The target is the molybdopterin synthase sulfur carrier subunit from unclassified Candidatus Bathyarchaeota.

Target sequence: MPKNETERKRMTEPGVDRTVSVRLVGVFKKAYGKDRVTVEMRGKEALRDAIKRLVQSSPDLGRLLIDPELGTPLPNAVILVNGKEINLLNGLNTTLMGGDEVVLIPVIHGG

Starting antibody Fv (H: marks heavy-chain and L: light-chain residues, numbered sequentially along each chain): VH: QVQLVQSGAEVKKPGASVKVSCKAFGYTDDTFYIHWVRQAPGQGLEWVGWINIDNGDTNYAQKFQGRVTMTRDTSISTAYMELSRLRSDDTAVYYCARQTTFLPHLLIWGQGTMVTVSS VL: DIQMTQSPSSVSASVGDRVTIACRASESIKSYLNWYQQRPGKAPQLLIYEASGLRSGVPSRFSGSGSGTDFTLTINSLQPEDFATYYCQQANYNTSTFGGGTKLEIK

Predicted complex (target, then binder):
């Protein structure tokens, strides 16, 4: 798994508690008030945990992002991790690491 | 459709324990919380605690610390609440209710389990 | 622990009336406040989530408002089926506290 000495050090060194950058597009950006938010992670955590922390910090974003009956963002957003849609990864269980970028893109309905 | 079905009514003597089950049907996601909420006859709702079904983490209301234990068996989609050292004021209907990972509201409730504690 | 104070404890009203129920938190809970309706012998049912979000299928005569510490549930044009006890709930992703309830009785 580790590809070189630097990546191995990053995974095992003190301070690997890192942040994930979440980029917000369209109505999500408007609801949050800016286009990027940093979410603190404790080592390896799932995408769903990062999204939980994000909506905890912004109820207005949560109302747009999370379907209140299904309890999931999947109907309302296309979600990318490092440029890949999560359906090509492990969905909401996709593991995140410090330095990863998540992009939340609103799904346009009725279009 | 998600549904929570609870175990049947219980009658217990003071000092005993009771274990109530809450079986989940129709789930399509892999994580959620089961909350336990009780209601004494003629009284309001009282939060007991929650269990995270995915990892087994729990959080109990301070009033119940040391007397309540919440567990789950993921192979049969069932959560449990055990309350020990019962006393007459533990007589109540005990509800389980589901919270999703992302939203802190209780959308789906079980039918309730009456627990009666009497001499 | 966050305390939730709900008022009034009961109210009598006629069909068609406007009813307002108040809920106050002992410290700011932002908008993490839900409202539930409970009929006798039944489990509570969610009406309003996160202060003002109306659950799908709940009639539009129900509305919620407030933020911080002071919240209200309003029922416009009361109907016979609205007889129930109403509870507010703070839920901050970690703990939860219910208000004492408001029993709504029709005259």
């Amino acid at each position: 798994m580790p590809k070189n000495e630097t990546e191995r050090k990053r995974m095992t060194e003190p301070g690997v508690d890192r942040t994930v950058s979440v980029r917000l597009v369209g109505v999500f950006k408007k609801a949050y008030g800016k286009d990027r938010v940093t979410v603190e992670m404790r080592g390896k955590e799932a995408l769903r945990d990062a999204i939980k922390r994000l909506v905890q910090s912004s109820p207005d974003l949560g109302r747009l992002l999370i379907d209140p009956e299904l309890g999931t963002p999947l109907p309302n957003a296309v979600i990318l991790v490092n440029g890949k849609e999560i359906n090509l990864l492990n969905g909401l269980n996709t593991t995140l690491m410090g330095g990863d970028e998540v992009v939340l893109i609103p799904v346009i309905h009725g279009g | 459709q998600v549904q929570l079905v609870q175990s049947g009514a219980e009658v217990k003597k003071p000092g005993a324990s009771v274990k109530v089950s809450c079986k989940a049907f129709g789930y399509t996601d892999d994580t959620f919380y089961i909350h336990w909420v009780r209601q004494a006859p003629g009284q309001g709702l009282e939060w007991v605690g929650w269990i995270n079904i995915d990892n087994g983490d729990t959080n109990y209301a301070q009033k119940f610390q040391g007397r309540v234990t919440m567990t789950r068996d993921t192979s049969i989609s069932t959560a449990y609440m055990e309350l020990s050292r019962l006393r007459s004021d533990d007589t109540a209907v005990y509800y389980c209710a589901r919270q999703t990972t992302f939203l802190p509201h209780l959308l789906i409730w079980g039918q309730g389990t009456m627990v009666t504690v009497s001499s | 622990d966050i305390q939730m104070t709900q008022s009034p404890s009961s109210v009598s009203a006629s069909v068609g009336d406007r009813v307002t129920i108040a809920c106050r938190a002992s410290e700011s809970i932002k908008s993490y406040l839900n409202w539930y309706q409970q009929r006798p012998g039944k489990a509570p049912q969610l009406l309003i989530y996160e202060a003002s979000g109306l659950r799908s299928g709940v009639p539009s005569r129900f509305s919620g408002s407030g933020s911080g510490t002071d919240f209200t549930l309003t029922i416009n044009s009361l109907q016979p089926e609205d007889f129930a006890t109403y509870y507010c709930q703070q839920a901050n992703y970690n703990t939860s506290t219910f208000g004492g309830g408001t029993k709504l009785e029709i005259k």

Nothing here is measured in an assay; all structures and effects on binding are computed predictions.

## Variant 1

True or false: H:p.His105Asp with H:p.Leu107Asp strengthens binding.

Prediction: False; binding weakens. In the starting design, the first parent, H:His105 hydrogen-bonds to the backbone of target Pro68 and H:Leu107 rests against target Glu69. The variant cannot be placed reliably, but two new carboxylates may repel that glutamate.

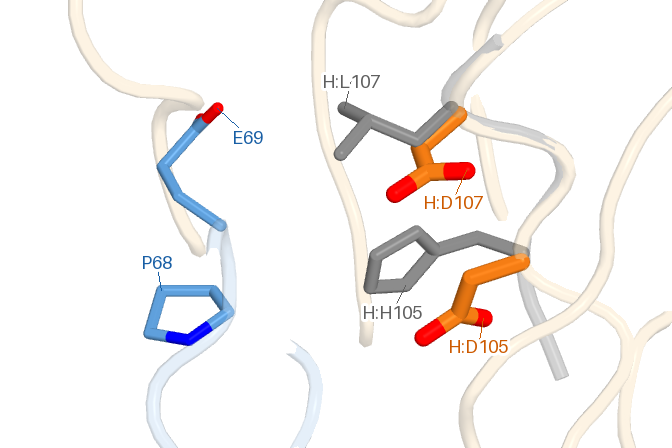
H:p.His105Asp and H:p.Leu107Asp overlaid on the parent's pose, with old side chains gray, new ones orange and target Pro68 and Glu69 blue. Each close-up shows one of several predicted models, with close polar atoms joined by dashes; the text counts only contacts that most of the models share.

## Variant 2

Could you tell me whether H:p.Leu107Asp with L:p.Tyr49Met loses or gains affinity?

Prediction: It loses affinity. The parent's leucine touches target Glu69 and its framework tyrosine touches target Pro68. No dependable pose emerges, so charge repulsion is again only a possible cause.

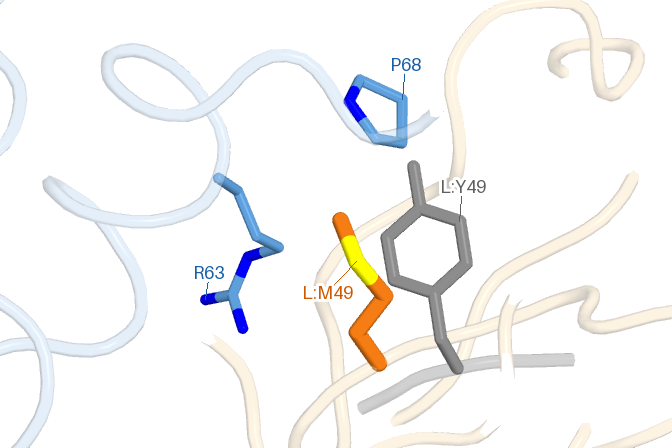
L:p.Tyr49Met beside target Arg63 and Pro68.

## Variant 3

Is the variant with H:p.Thr100Asn and H:p.His105Phe the better binder?

Prediction: Yes, far better, and it becomes the parent. In CDR-H3, H:Asn100 keeps threonine's contact with target Gly71, while H:Phe105 trades a backbone hydrogen bond for packing against target Pro68. H:Phe102 also reaches target Gly71, though H:Thr101 leaves target Lys52. A nonpolar aromatic face plausibly suits the proline ring, but either replacement could contribute.

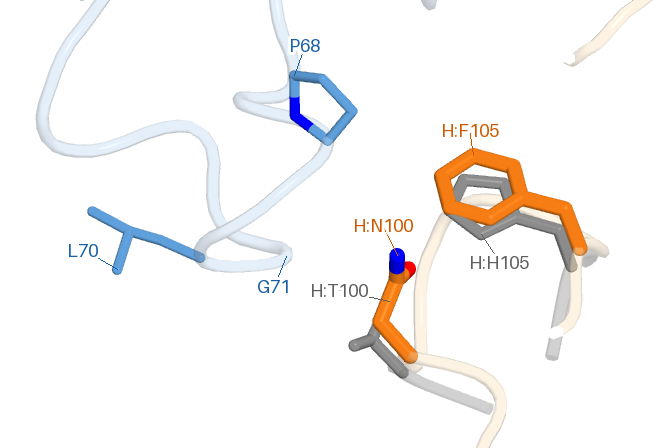
H:p.Thr100Asn and H:p.His105Phe with target Pro68, Leu70 and Gly71.

## Variant 4

True or false: H:p.Phe105Pro with L:p.Glu50Ala tightens binding.

Prediction: False; binding gets weaker. H:Pro105 loses phenylalanine's hold on target Pro68, which H:Leu107 now touches. L:Ala50 lies against target Arg63 without the former backbone hydrogen bond. Either loss could matter.

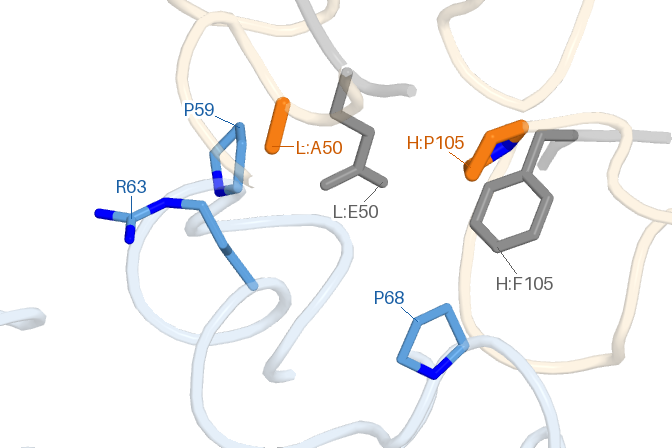
L:p.Glu50Ala and H:p.Phe105Pro with target Pro59, Arg63 and Pro68.

## Variant 5

Does H:p.Phe105Gln lose or gain affinity relative to the parent?

Prediction: It loses affinity. Glutamine only grazes target Pro68, and H:Phe102 slips off target Gly71. This lone replacement suggests that a flexible polar chain covers the proline less well than a phenyl ring.

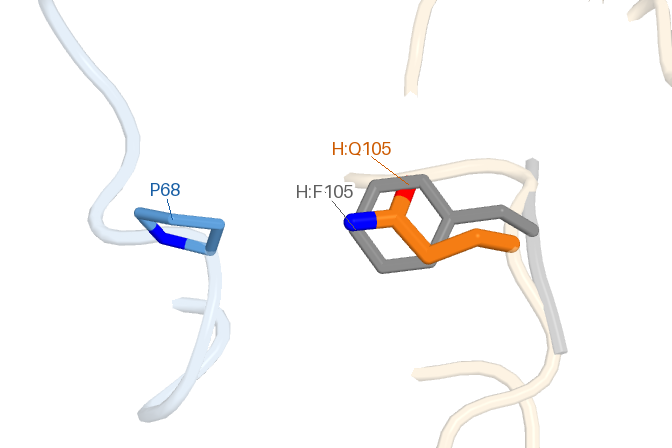
H:p.Phe105Gln beside target Pro68.

## Variant 6

Do H:p.Leu103Thr and L:p.Gly53Asp make a better binder?

Prediction: No, a worse one. H:Thr103 still meets target Ile66, and L:Asp53 forms a salt bridge with target Arg63, which glycine hardly reaches. However, H:Phe102 loses target Gly71. The new charge pair may not make up for losing leucine's larger nonpolar surface.

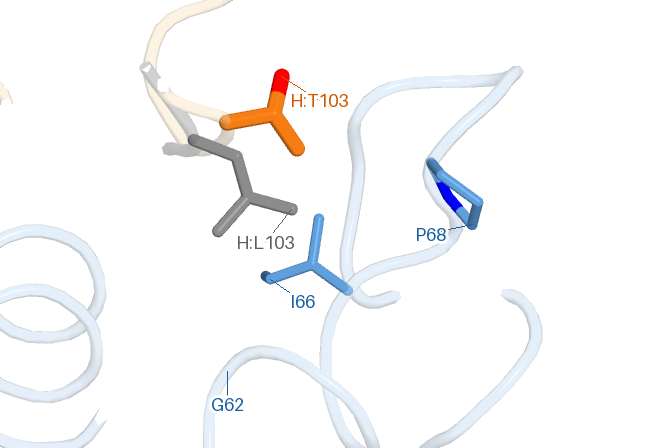
H:p.Leu103Thr with target Gly62, Ile66 and Pro68.

## Variant 7

True or false: H:p.Leu103Thr with L:p.Tyr93Thr improves binding.

Prediction: False; binding is far weaker. The parent's leucine sits against target Ile66 and its CDR-L3 tyrosine against target Gln56. Shrinking both may remove too much packing, though the variant's pose is too uncertain to tell.

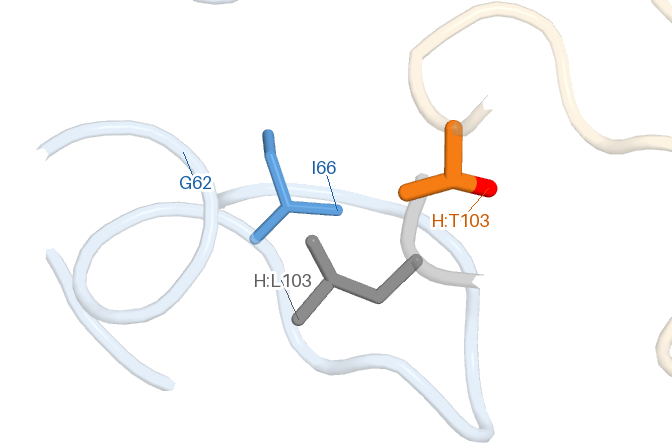
H:p.Leu103Thr near target Gly62 and Ile66.

## Variant 8

Would you tell me whether affinity rises or falls with H:p.Phe102Trp and L:p.Ser52Asn?

Prediction: It falls. H:Trp102 keeps phenylalanine's target neighbours, including Ile51, Lys52, Ile66 and Pro73, and adds a hydrogen bond to the backbone of target Arg48. L:Asn52, like serine, hydrogen-bonds to target Arg63. The contacts do not explain the decline; the larger ring may fit less comfortably.

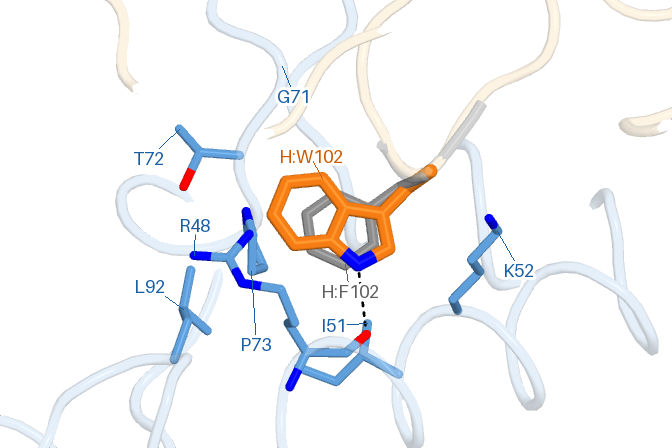
H:p.Phe102Trp among target Arg48, Ile51, Lys52, Gly71, Thr72, Pro73 and Leu92.

## Variant 9

Is the H:p.Thr31Tyr variant the better binder here?

Prediction: Yes, and it becomes the parent. This CDR-H1 position leans on target Arg48 both before and after. Tyrosine's ring probably offers arginine a broader surface than threonine can.

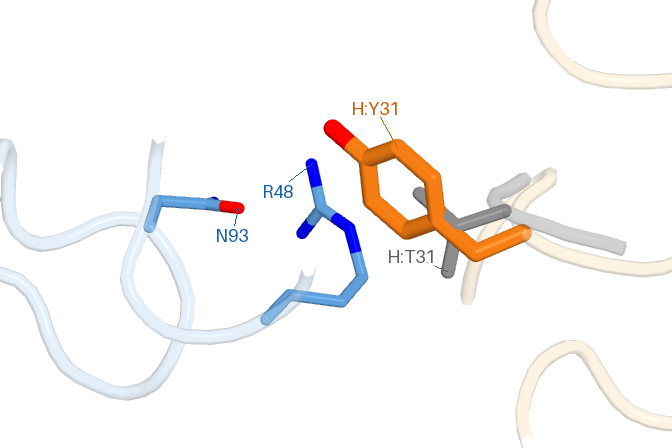
H:p.Thr31Tyr beside target Arg48 and Asn93.

## Variant 10

True or false: L:p.Ser31Asn with L:p.Tyr93Thr strengthens binding.

Prediction: False; binding weakens greatly. L:Asn31 only brushes target Pro59, where serine packs. The pose shifts, and L:Thr93 swaps tyrosine's contact with target Gln56 for a hydrogen bond between its backbone and that of target Met1. New contacts at the target's N-terminus apparently fail to offset the losses, which include L:Tyr32's hydrogen bond to the backbone of target Gln56.

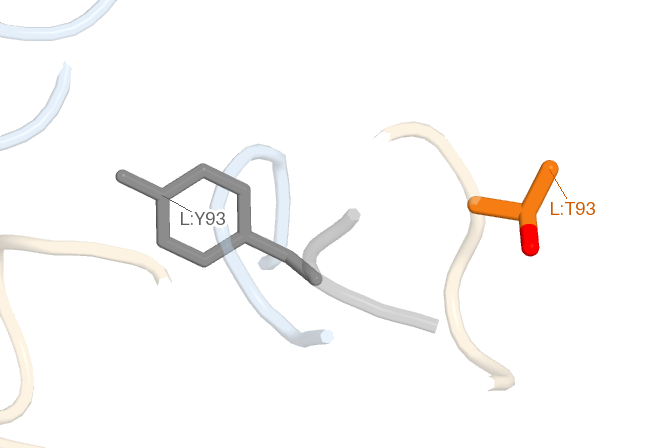
L:p.Tyr93Thr with the parent overlaid on the new pose, and no target residue near enough to draw.

## Variant 11

Is affinity gained or lost with H:p.Leu103Thr and L:p.Glu50Ala?

Prediction: Affinity drops. Leucine spans target Gly62 and Ile66, whereas threonine reaches only the latter. L:Ala50 again touches target Arg63 without the backbone hydrogen bond. Reduced nonpolar coverage may contribute, but the two effects cannot be separated.

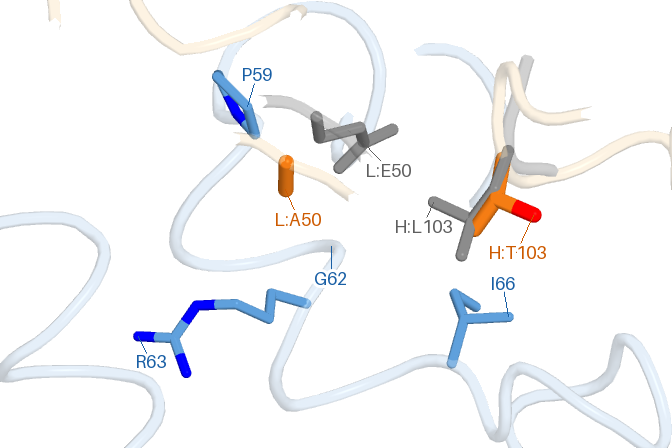
L:p.Glu50Ala and H:p.Leu103Thr with target Pro59, Gly62, Arg63 and Ile66.

## Variant 12

Does the variant with H:p.Phe102Val and H:p.Phe105Ile bind better than the parent?

Prediction: No, far worse. One parent ring nestles among target residues including Ile51, Ile66 and Pro73, and the other covers target Pro68. The variant has no trustworthy pose, but smaller branched side chains probably cannot fill the same space.

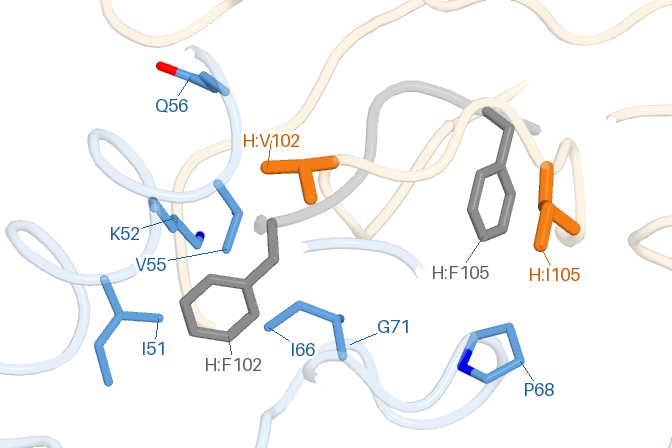
H:p.Phe102Val and H:p.Phe105Ile with target Ile51, Lys52, Val55, Gln56, Ile66, Pro68 and Gly71.

## Variant 13

True or false: H:p.Asn55Ser with L:p.Tyr93Ser tightens binding.

Prediction: False; binding is essentially unchanged, and the parent stays. H:Ser55 grazes target Glu5, whereas asparagine has no lasting contact. In a shifted pose, L:Ser93 leaves target Gln56 for a backbone hydrogen bond with target Met1, and H:Asn52 hydrogen-bonds to target Glu5. These gains may balance the lost packing.

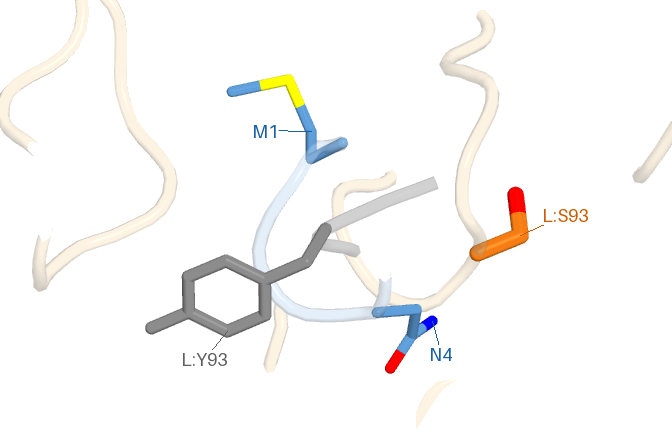
L:p.Tyr93Ser near target Met1 and Asn4, with the parent overlaid on the new pose.

## Variant 14

Could you say whether H:p.Asn100Leu with L:p.Tyr93Phe loses or gains affinity?

Prediction: It loses a great deal. H:Leu100 still touches target Gly71, and L:Phe93 target Gln56. Nearby contacts rearrange: H:Phe102 loses target Gly71, and H:Leu103 moves from target Gly62 to Pro68 and Gly71. Both replacements remove polar groups, but the contacts do not clearly account for so large a drop.

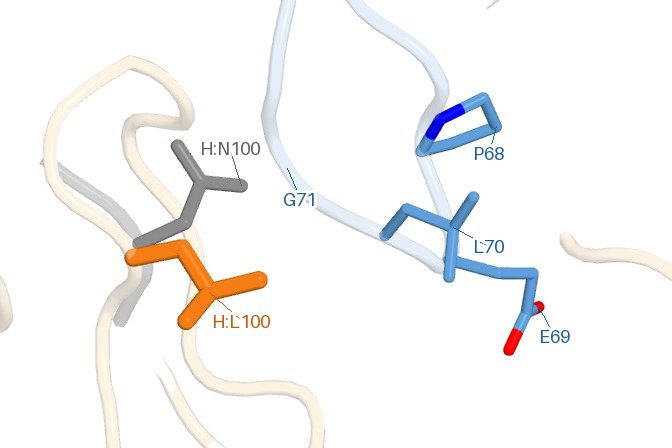
H:p.Asn100Leu beside target Pro68, Glu69, Leu70 and Gly71.

## Variant 15

Is H:p.Leu107Arg a better binder than the parent?

Prediction: No, it is worse. Leucine's packing against target Glu69 gives way to hydrogen bonds with the backbone of target Pro68 and Glu69, without a salt bridge. Neighbouring CDR-H3 residues rearrange, with H:Thr101 losing target Arg48 and H:Phe102 losing target Gly71. That disturbance may outweigh the new bonds.

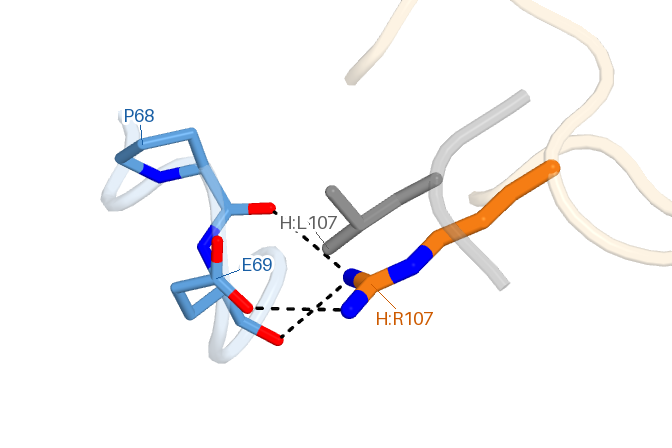
H:p.Leu107Arg beside target Pro68 and Glu69.

## Variant 16

True or false: H:p.Phe105Tyr with H:p.Leu107Phe improves binding.

Prediction: False; binding is much weaker. Packing against target Pro68 and Glu69 persists, and H:Tyr105 adds a hydrogen bond to the proline's backbone. Yet H:Phe102, H:Leu103 and L:Ser31 lose target Gly71, Gly62 and Pro59 respectively, suggesting that the extra bulk unsettles the wider fit.

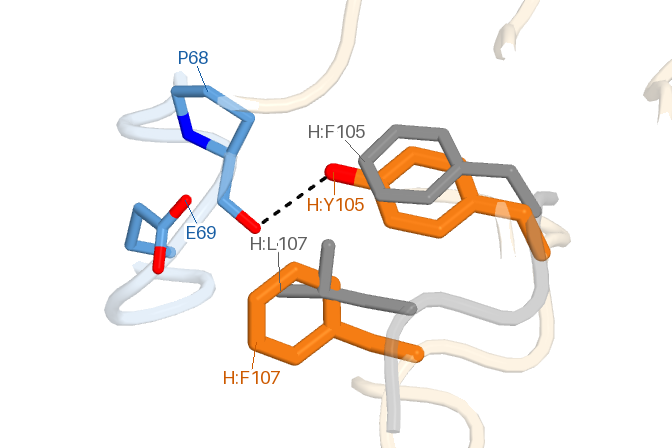
H:p.Leu107Phe and H:p.Phe105Tyr with target Pro68 and Glu69.

## Variant 17

Does H:p.Phe32Tyr with H:p.Thr101Glu lose or gain affinity?

Prediction: It gains affinity, and both replacements are kept. Where threonine simply touches target Arg48, H:Glu101 forms a salt bridge with it and also lies against target Lys52. L:Glu50 adds packing against target Arg63. Neither H:Phe32 nor H:Tyr32 contacts the target steadily, so charge pairing is a plausible explanation, although neither replacement is tested alone.

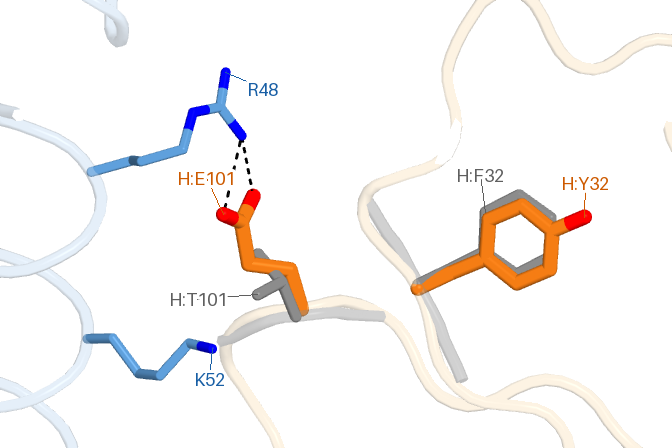
H:p.Thr101Glu and H:p.Phe32Tyr with target Arg48 and Lys52.

## What does this target want from a binder?

Variant 17 is the best overall, predicted to bind far better than the start. It carries H:p.Thr31Tyr, H:p.Phe32Tyr, H:p.Thr100Asn, H:p.Thr101Glu and H:p.His105Phe.

Final sequence: VH: QVQLVQSGAEVKKPGASVKVSCKAFGYTDDYYYIHWVRQAPGQGLEWVGWINIDNGDTNYAQKFQGRVTMTRDTSISTAYMELSRLRSDDTAVYYCARQNEFLPFLLIWGQGTMVTVSS VL: DIQMTQSPSSVSASVGDRVTIACRASESIKSYLNWYQQRPGKAPQLLIYEASGLRSGVPSRFSGSGSGTDFTLTINSLQPEDFATYYCQQANYNTSTFGGGTKLEIK

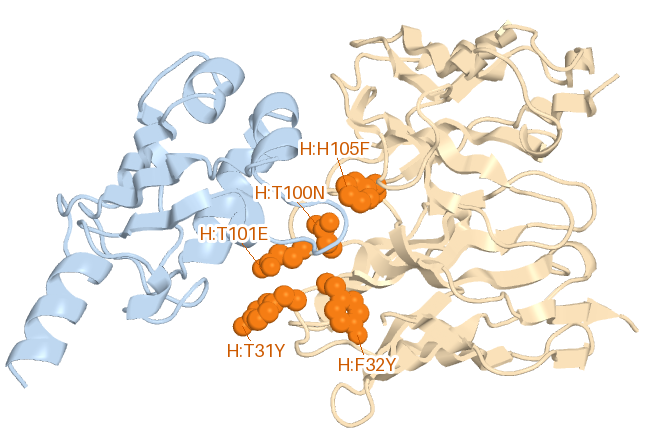
The final complex, with the target pale blue, the binder pale orange and side chains that differ from the start as orange spheres.

The predictions favor a nonpolar CDR-H3 core: H:Phe102 among target Ile51, Ile66 and Pro73, H:Leu103 against target Gly62 and Ile66, and H:Phe105 over target Pro68. Alongside, H:Asn100 meets target Gly71 and H:Leu107 meets target Glu69.

At the target's helical Arg48 and Lys52, they favor acidic H:Glu101, with aromatic H:Tyr31 covering the arginine and hydrogen-bonding to target Asn93. In the confidently modelled final interface, the light chain adds hydrogen bonds from L:Tyr32 and L:Glu50 to target Gln56 and Arg63, a salt bridge from L:Arg55 to target Glu69, and packing from L:Tyr49 and L:Tyr93.

The predictions disfavor resizing the core phenylalanines, shortening H:Leu103 to threonine, or putting charge or bulk at H:Leu107, though most of that evidence comes from paired replacements. An extra hydrogen bond or salt bridge is not expected to help when the surrounding packing suffers.